The target is a nucleic acid-binding protein from Halobacteria.

Target sequence: MIVVDTSAFVSLAVGDVLDIVLEEYSVHTTQHVHDELAETATSDDGHGDAADAVLDSVAAITVHESPDPSIETSRIDAGEASCIELANNEEASFLITDDLRALPELQALTDAQVAISPIVLRALVTRDVLSAAVARDRLDQIAQSRDWLGAPIYRRAQELFE

Starting minibinder sequence: SAAARRSASKYLQLFLFALDVGDPNVARALGFLRKFMAARGLSADEAIERVIERMGGELQYERADRFFEESGDEELLEAWRRRREELRQ

This is the structural model for those sequences.
């Protein structure tokens, strides 16, 4: 099982790999993340379309009830805090998020490895359900949609495929 | 099958994901497999059979080769090597 937050769900959806990930892995998230996706889906843009795609697949996602988290900070919002609590309660090994700014603080609050969504593409290549060439194309698709080109998160993502 | 992978127990799923990503924390990944074995009352051979049922790629097999060699668990390593040899035939 893997714990996935809003930012990572949007990336997987814009990368057109969401269905494969849900087929291959047990994906868990929180009610807070679900509510964030519902709000994002009201936008008439590519991220709104991505959030709709996630919500359309919600039957294949395990959504946990999440009371208001006790570890919210100015840099960690309710969605992220709820995912930390879920990862700790379920003993998850990975929390998947694309919020690079929060990543050090998230990592300090959980024993789970906090990783960016392209690590899931690498796992799918290892599992032989995507070729390395297709995975690279989907990473570039994410990077274009999320405006990662030239950003630190894209460099981190490329390193996962070296 | 994809349905079989989703129906796998929590600990088996955690172990398989750690293999798929190449998680350097061997002790944590081994801990997941041992928890799976304890929860289901499985021997090393039975646990490896369940692991192999969820695998299908040569890169997965190569990562598992390195994992079990580094794990320090001789019973699991021997069980893995027996089934790994069958896969080559």
């Amino acid at each position: 099982m893997i714990v996935v937050d809003t930012s990572a769900f949007v990336s997987l959806a814009v990368g057109d790999v969401l269905d494969i990930v849900l087929e291959e892995y047990s994906v868990h998230t929180t009610q807070h993340v679900h509510d964030e996706l519902a709000e994002t889906a009201t936008s008439d843009d590519g991220h709104g379309d991505a959030a709709d795609a996630v919500l359309d697949s919600v039957a294949a996602i395990t959504v946990h009830e999440s009371p208001d988290p006790s570890i919210e900070t100015s840099r960690i919002d309710a969605g992220e805090a709820s995912c930390i609590e879920l990862a700790n309660n379920e003993e998850a090994s990975f929390l998947i998020t694309d919020d690079l700014r929060a990543l050090p603080e998230l990592q300090a609050l959980t024993d789970a490895q906090v990783a960016i969504s392209p690590i899931v593409l690498r796992a799918l290549v290892t599992r032989d359900v995507l070729s390395a060439a297709v995975a690279r194309d989907r990473l570039d698709q994410i990077a274009q949609s999320r405006d990662w080109l030239g950003a630190p998160i894209y460099r981190r993502a490329q390193e996962l495929f070296e | 099958s994809a349905a079989a992978r989703r129906s796998a127990s929590k600990y088996l799923q955690l172990f398989l994901f750690a293999l798929d990503v190449g998680d350097p924390n061997v002790a944590r990944a081994l801990g997941f497999l041992r928890k799976f074995m304890a929860a289901r009352g499985l021997s090393a051979d039975e646990a490896i059979e369940r692991v192999i049922e969820r695998m299908g790629g040569e890169l997965q097999y190569e990562r598992a080769d390195r994992f079990f060699e580094e794990s320090g668990d001789e019973e699991l390593l021997e069980a893995w090597r027996r089934r790994r040899e069958e896969l080559r035939q």

All structures and binding effects described here come from computer modelling, and none is an experimental measurement.

## Trial 1: Q13K

What does Q13K do in the binder's first helix? Predicted binding is much weaker. The original glutamine only grazes the target's M1 and S26, yet with lysine in its place the model cannot settle on a reliable binding pose. The added length or positive charge may be a poor fit here, but such light contacts do not explain so large an effect. The starting sequence remains the working design.

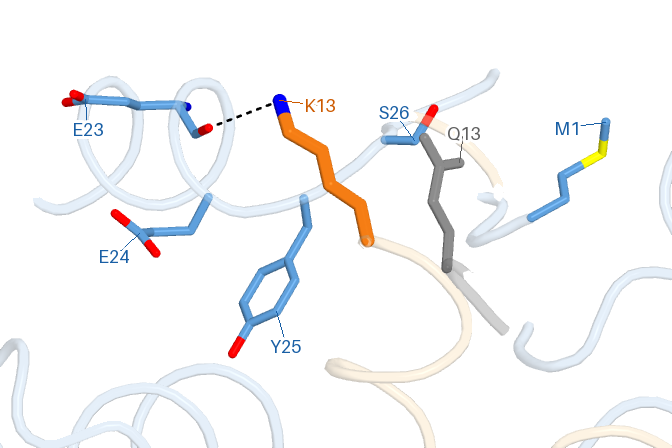
Q13K beside target residues M1, E23, E24, Y25 and S26, with the old side chain in gray, the new one in orange and the target's residues in blue. Dashes in these pictures mark polar contacts in a single prediction; some don't hold up in repeat predictions, and the text doesn't count them.

## Trial 2: K10L

How does the binder fare with K10L, one turn earlier in the same helix? The calculation strongly disfavors it. The binder's K10 rests against the target's M1, forms a salt bridge with target E90 and donates a hydrogen bond to that residue's backbone. With leucine, no dependable pose emerges. Leucine is hydrophobic like the stem of lysine but has no charged amine, which suggests that the polar contacts are what matter. Lysine stays.

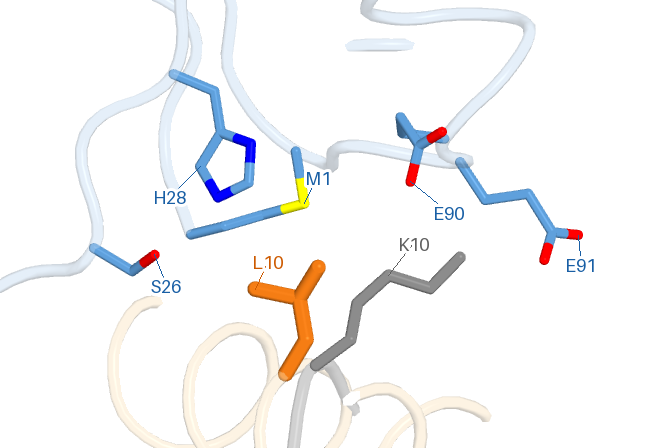
K10L laid onto the earlier design's pose, with target residues M1, S26, H28, E90 and E91.

## Trial 3: Q13N

What happens with Q13N, which shortens the side chain by one carbon and keeps its amide? The variant is expected to be a weaker binder. Asparagine still brushes the target's M1 but no longer reaches S26. Near the start of the helix, binder A2 loses contact with target E23, and binder R5 loses its salt bridge to target E24, although it also escapes the like charge of target R127. Asparagine suits helices less well than glutamine does, so a small shift in this helix may be responsible. The working design keeps Q13.

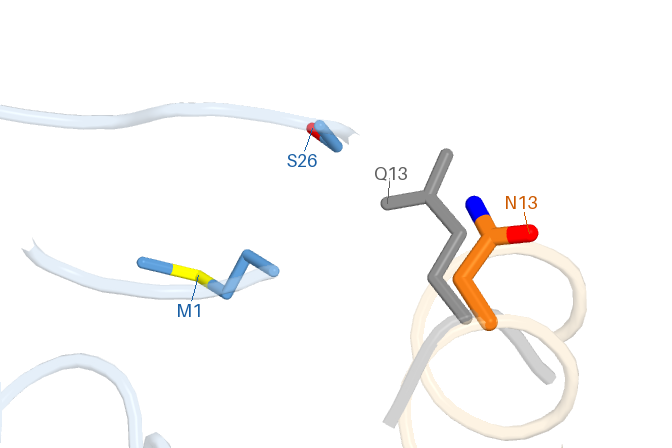
Q13N with target residues M1 and S26.

## Trial 4: G57S

What is the effect of G57S, in the loop leading into the binder's fourth helix? It is predicted to stabilize the complex. Glycine makes only glancing contact with the target's R127 and D128. Serine lies against R127 and forms a hydrogen bond to the backbone of target T126. A small polar side chain seems well suited to this spot, where a helix of the target ends and backbone groups tend to be available for bonding. G57S joins the working design.

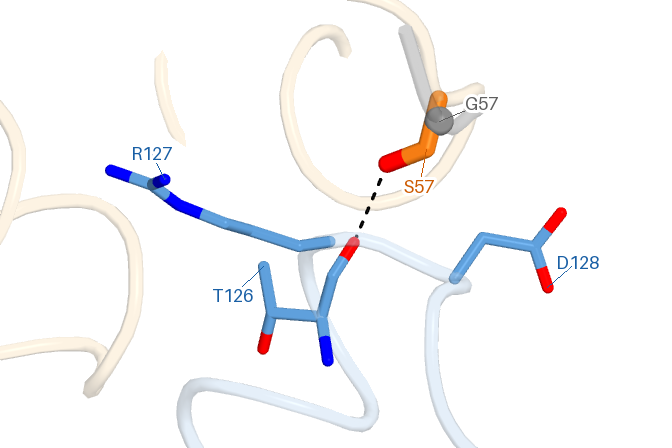
G57S with target residues T126, R127 and D128.

## Trial 5: V21T

How does V21T, at the end of the first helix, affect the updated design? The substitution is predicted to be very harmful. Valine nestles against the target's F94 and I119 while its backbone forms a hydrogen bond with target R122. Threonine has nearly the same shape and keeps all of these contacts, so they do not account for the result. Placing a hydroxyl against a hydrophobic patch could carry a cost, but that is only a tentative reading. V21 is retained.

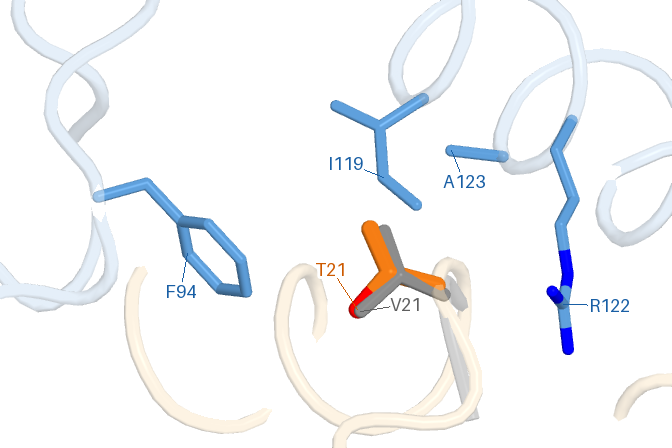
V21T with target residues F94, I119, R122 and A123.

## Trial 6: D20E

What does the calculation make of D20E, next door in the first helix? It expects a much weaker binder. The binder's D20 is well connected: it forms a salt bridge with the target's R127, a hydrogen bond with Y25 and, through its backbone, another with T126, while leaning on A123 and R127.

Glutamate preserves these interactions and also presses against T126. The losses appear elsewhere, as binder K10 gives up its salt bridge to target E90 and binder R63 its hydrogen bond to target T126. Fitting the extra carbon may nudge the binder out of alignment. Aspartate stays.

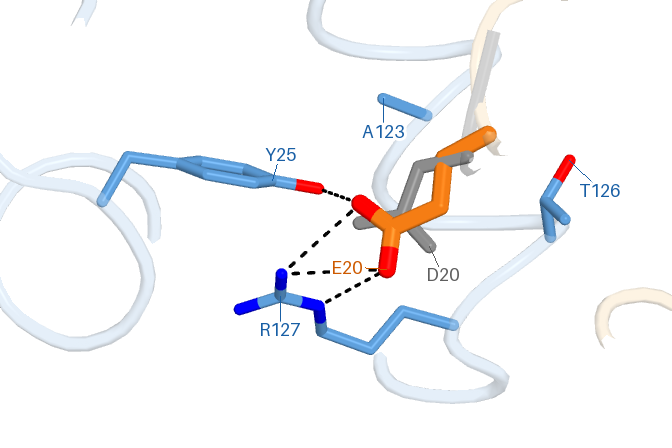
D20E with target residues Y25, A123, T126 and R127.

## Trial 7: K10P

What follows from K10P in the first helix? It is predicted to destabilize the complex severely. Lysine's contacts with the target's M1 and E90 give way to a model with no trustworthy pose. Like leucine, proline cannot supply a charged amine. It also lacks the backbone NH that a helix relies on, so it may distort the helix as well. The working design is unchanged.

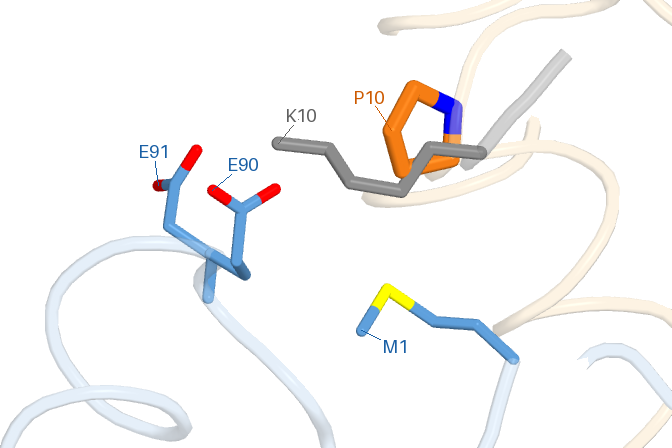
K10P laid onto the earlier design's pose, with target residues M1, E90 and E91.

## Trial 8: K10Y

How does K10Y, which puts an aromatic ring and a hydroxyl at this position, compare? Predicted binding is far weaker. The binder adopts a different pose, in which tyrosine makes no consistent contact with the target. Its hydroxyl can donate a hydrogen bond, but it cannot replace lysine's attraction to target E90. Leucine, proline and tyrosine all lack a long, flexible side chain with a positive tip, which is the likeliest common cause. K10 is kept.

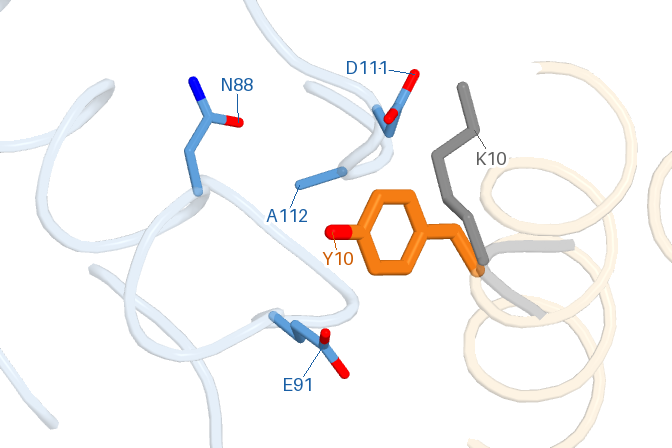
K10Y with the old binder laid onto the new pose, alongside target residues N88, E91, D111 and A112.

## Trial 9: D20N

What happens when D20N exchanges the acid for an amide of similar size? The calculation heavily disfavors the change, and the model can no longer place the binder with confidence. Asparagine cannot form aspartate's salt bridge with target R127, and it may be a poorer hydrogen-bond partner for target Y25. Together with D20E, this suggests that the site needs both a negative charge and a short reach. The working design keeps D20.

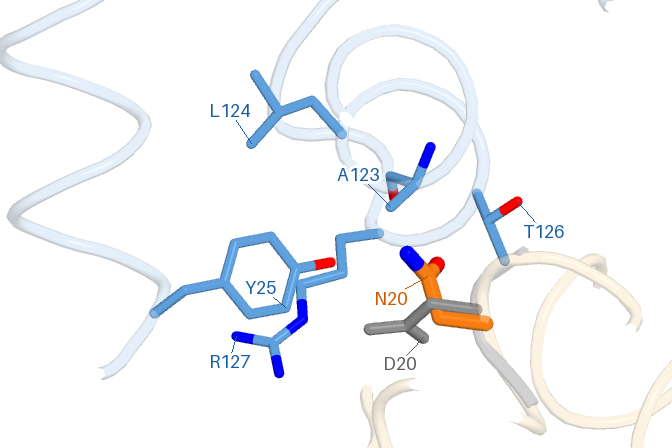
D20N laid onto the earlier design's pose, with target residues Y25, A123, L124, T126 and R127.

## Trial 10: R28Q

What does R28Q do in the binder's second helix? It is predicted to be harmless, though it brings no gain. Arginine lies against the target's S93 and forms hydrogen bonds to the backbones of S93 and D111. The shorter glutamine only skims these residues, and binder D23 also slips away from target F94. These contacts apparently contribute little, perhaps because water readily replaces such hydrogen bonds at the edge of an interface. R28 stays in the working design.

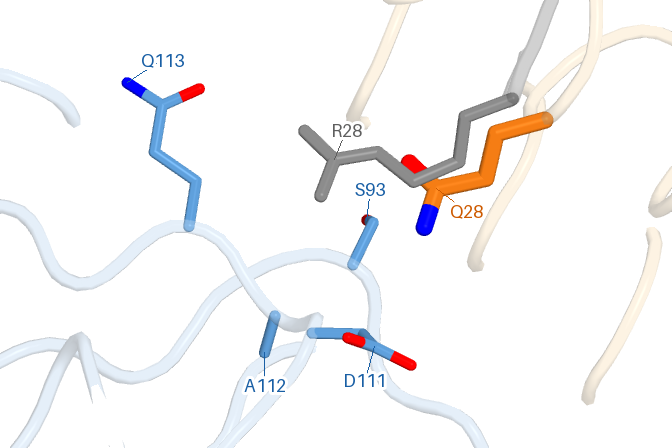
R28Q with target residues S93, D111, A112 and Q113.

## Trial 11: L59G

What is the effect of L59G in the fourth helix? Predicted binding is stronger. Leucine rests on the target's T126, and glycine gives up most of that contact. In exchange, the neighboring binder residue Q60 gains a backbone-to-backbone hydrogen bond with T126. Removing the bulky side chain, or loosening the backbone, plausibly lets this part of the binder settle closer to the target. L59G is carried forward alongside G57S.

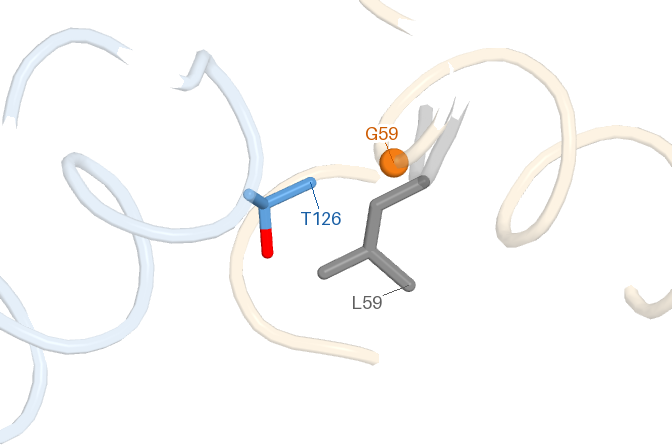
L59G with target residue T126.

## Trial 12: F17M

How does the design respond to F17M in the first helix? The substitution is predicted to be harmful. Phenylalanine sits against a hydrophobic patch formed by the target's I2, Y25 and F94, and methionine reaches the same residues.

The surrounding contacts reshuffle. Binder K10 leaves target M1, binder D23 trades contact with target F94 for a salt bridge to R122, binder R28 shifts its packing from target S93 to D111, and binder L14 picks up S93. A flexible chain probably fills this partly aromatic patch less well than a flat, nonpolar ring. F17 stays.

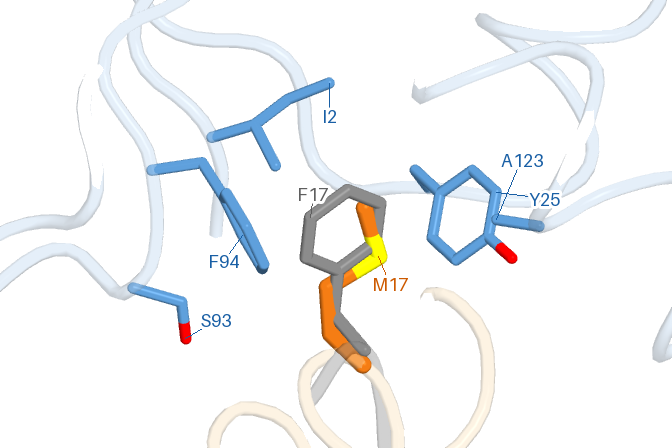
F17M with target residues I2, Y25, S93, F94 and A123.

## Trial 13: V21T

What does V21T do now that the working design carries L59G? This time, predicted binding is essentially unchanged. Threonine again keeps valine's contacts with the target's F94, I119 and R122. The backbones of binder D23 and N25 gain hydrogen bonds to target Q113, and binder L14 meets target S93, while binder D23 and R28 stop packing against target F94 and S93, respectively.

Those new bonds may offset a cost of the hydroxyl, although the contacts do not show how L59G would enable them. The same substitution can evidently fare quite differently in two closely related designs. With nothing gained, valine is kept.

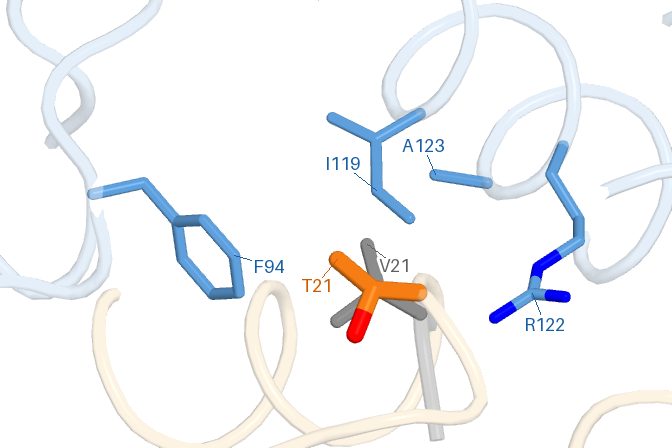
V21T with target residues F94, I119, R122 and A123.

## Trial 14: V21S

What about V21S, which places a smaller polar residue there? The variant is expected to be a far weaker binder. Serine still touches the target's F94 and I119 and keeps the backbone hydrogen bond to R122, and the only contact lost is binder R28's packing against target S93. That says little about the size of the drop. Serine lacks the branched shape shared by valine and threonine, so it probably covers the hydrophobic surface less fully. V21 remains.

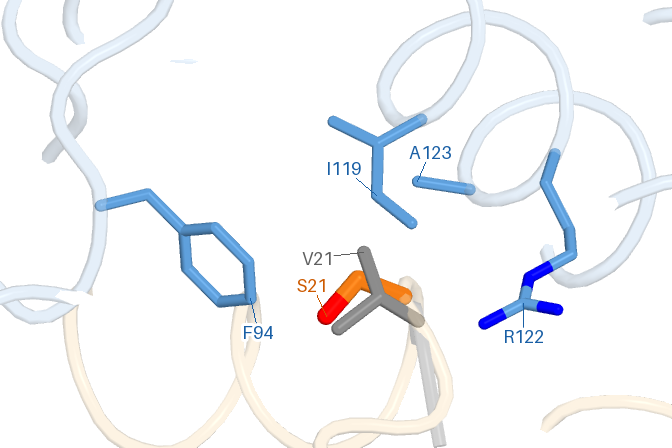
V21S with target residues F94, I119, R122 and A123.

## Trial 15: F17Y

What happens when F17Y adds a hydroxyl to the ring? The complex is predicted to be much less stable. Tyrosine keeps phenylalanine's contacts with the target's I2 and Y25 but loses F94, and binder R28 no longer rests on target S93. The hydroxyl finds no hydrogen-bond partner on the target and may push the ring out of position. Taken with F17M, this points to a site that prefers a ring with no polar tip. The working design keeps F17.

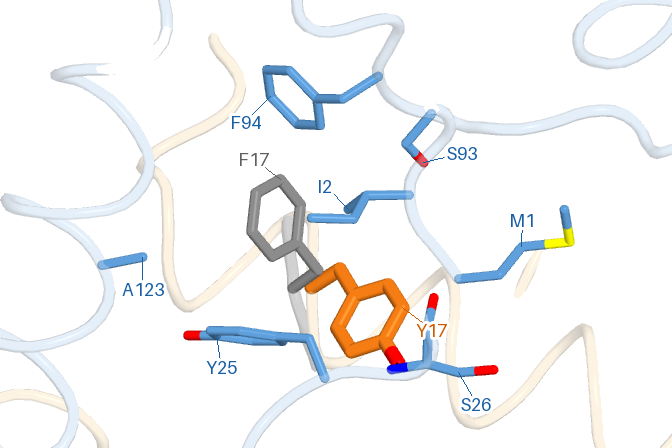
F17Y with target residues M1, I2, Y25, S26, S93, F94 and A123.

## Trial 16: L14N

How does L14N, midway along the first helix, fare? It is favored by the calculation. Leucine lies against the target's M1 and A92. Asparagine instead forms hydrogen bonds to the backbones of target M1 and E91, rests against S93 and bonds to that residue through its own backbone. Binder R28 loses its packing against target S93.

The target's loops expose polar backbone groups here, and an amide, which can both donate and accept hydrogen bonds, seems to match them better than leucine does. L14N enters the working design.

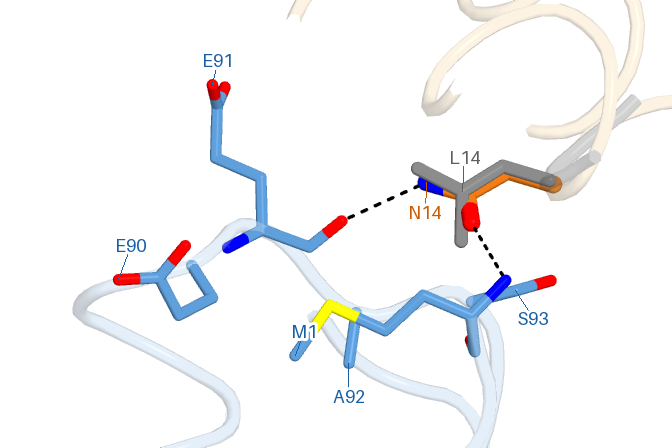
L14N with target residues M1, E90, E91, A92 and S93.

## The final design and what the target wants

The best design overall carries L14N+G57S+L59G, and its predicted binding is far stronger than that of the starting design, with a confidently modelled interface.

Final sequence: SAAARRSASKYLQNFLFALDVGDPNVARALGFLRKFMAARGLSADEAIERVIERMGSEGQYERADRFFEESGDEELLEAWRRRREELRQ

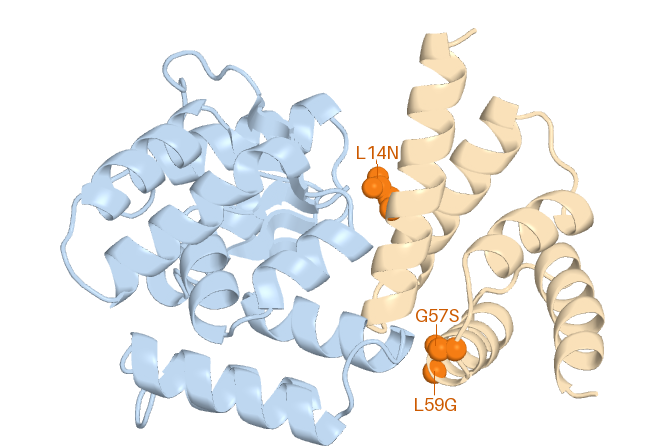
The whole final complex, with the target in pale blue, the binder in pale orange and the side chains that differ from the start as orange spheres.

The predictions favor a binder whose first helix carries most of the interface. At its hydrophobic center, they prefer phenylalanine at position 17, against the target's I2, Y25 and F94, and valine at 21, against F94, I119 and A123. On either side, they call for a short acid at 20, facing target Y25 and R127, and lysine at 10. In the final model, that lysine retains its contact with target M1 and its hydrogen bond to the backbone of E90, though not the salt bridge.

Each predicted gain comes with new hydrogen bonding to the target's backbone. Asparagine at binder position 14 reaches target M1 and E91, serine at 57 reaches target T126, and glycine at 59 appears to let binder Q60 do the same. Binder position 28 is more forgiving, accepting either arginine or glutamine.

The calculations argue against removing the charge at binder position 10 or 20, lengthening the acid at 20, replacing F17 with methionine or tyrosine, and exchanging Q13 for lysine or asparagine. At position 21, serine is strongly disfavored and threonine is at best neutral, so valine is the safer predicted choice.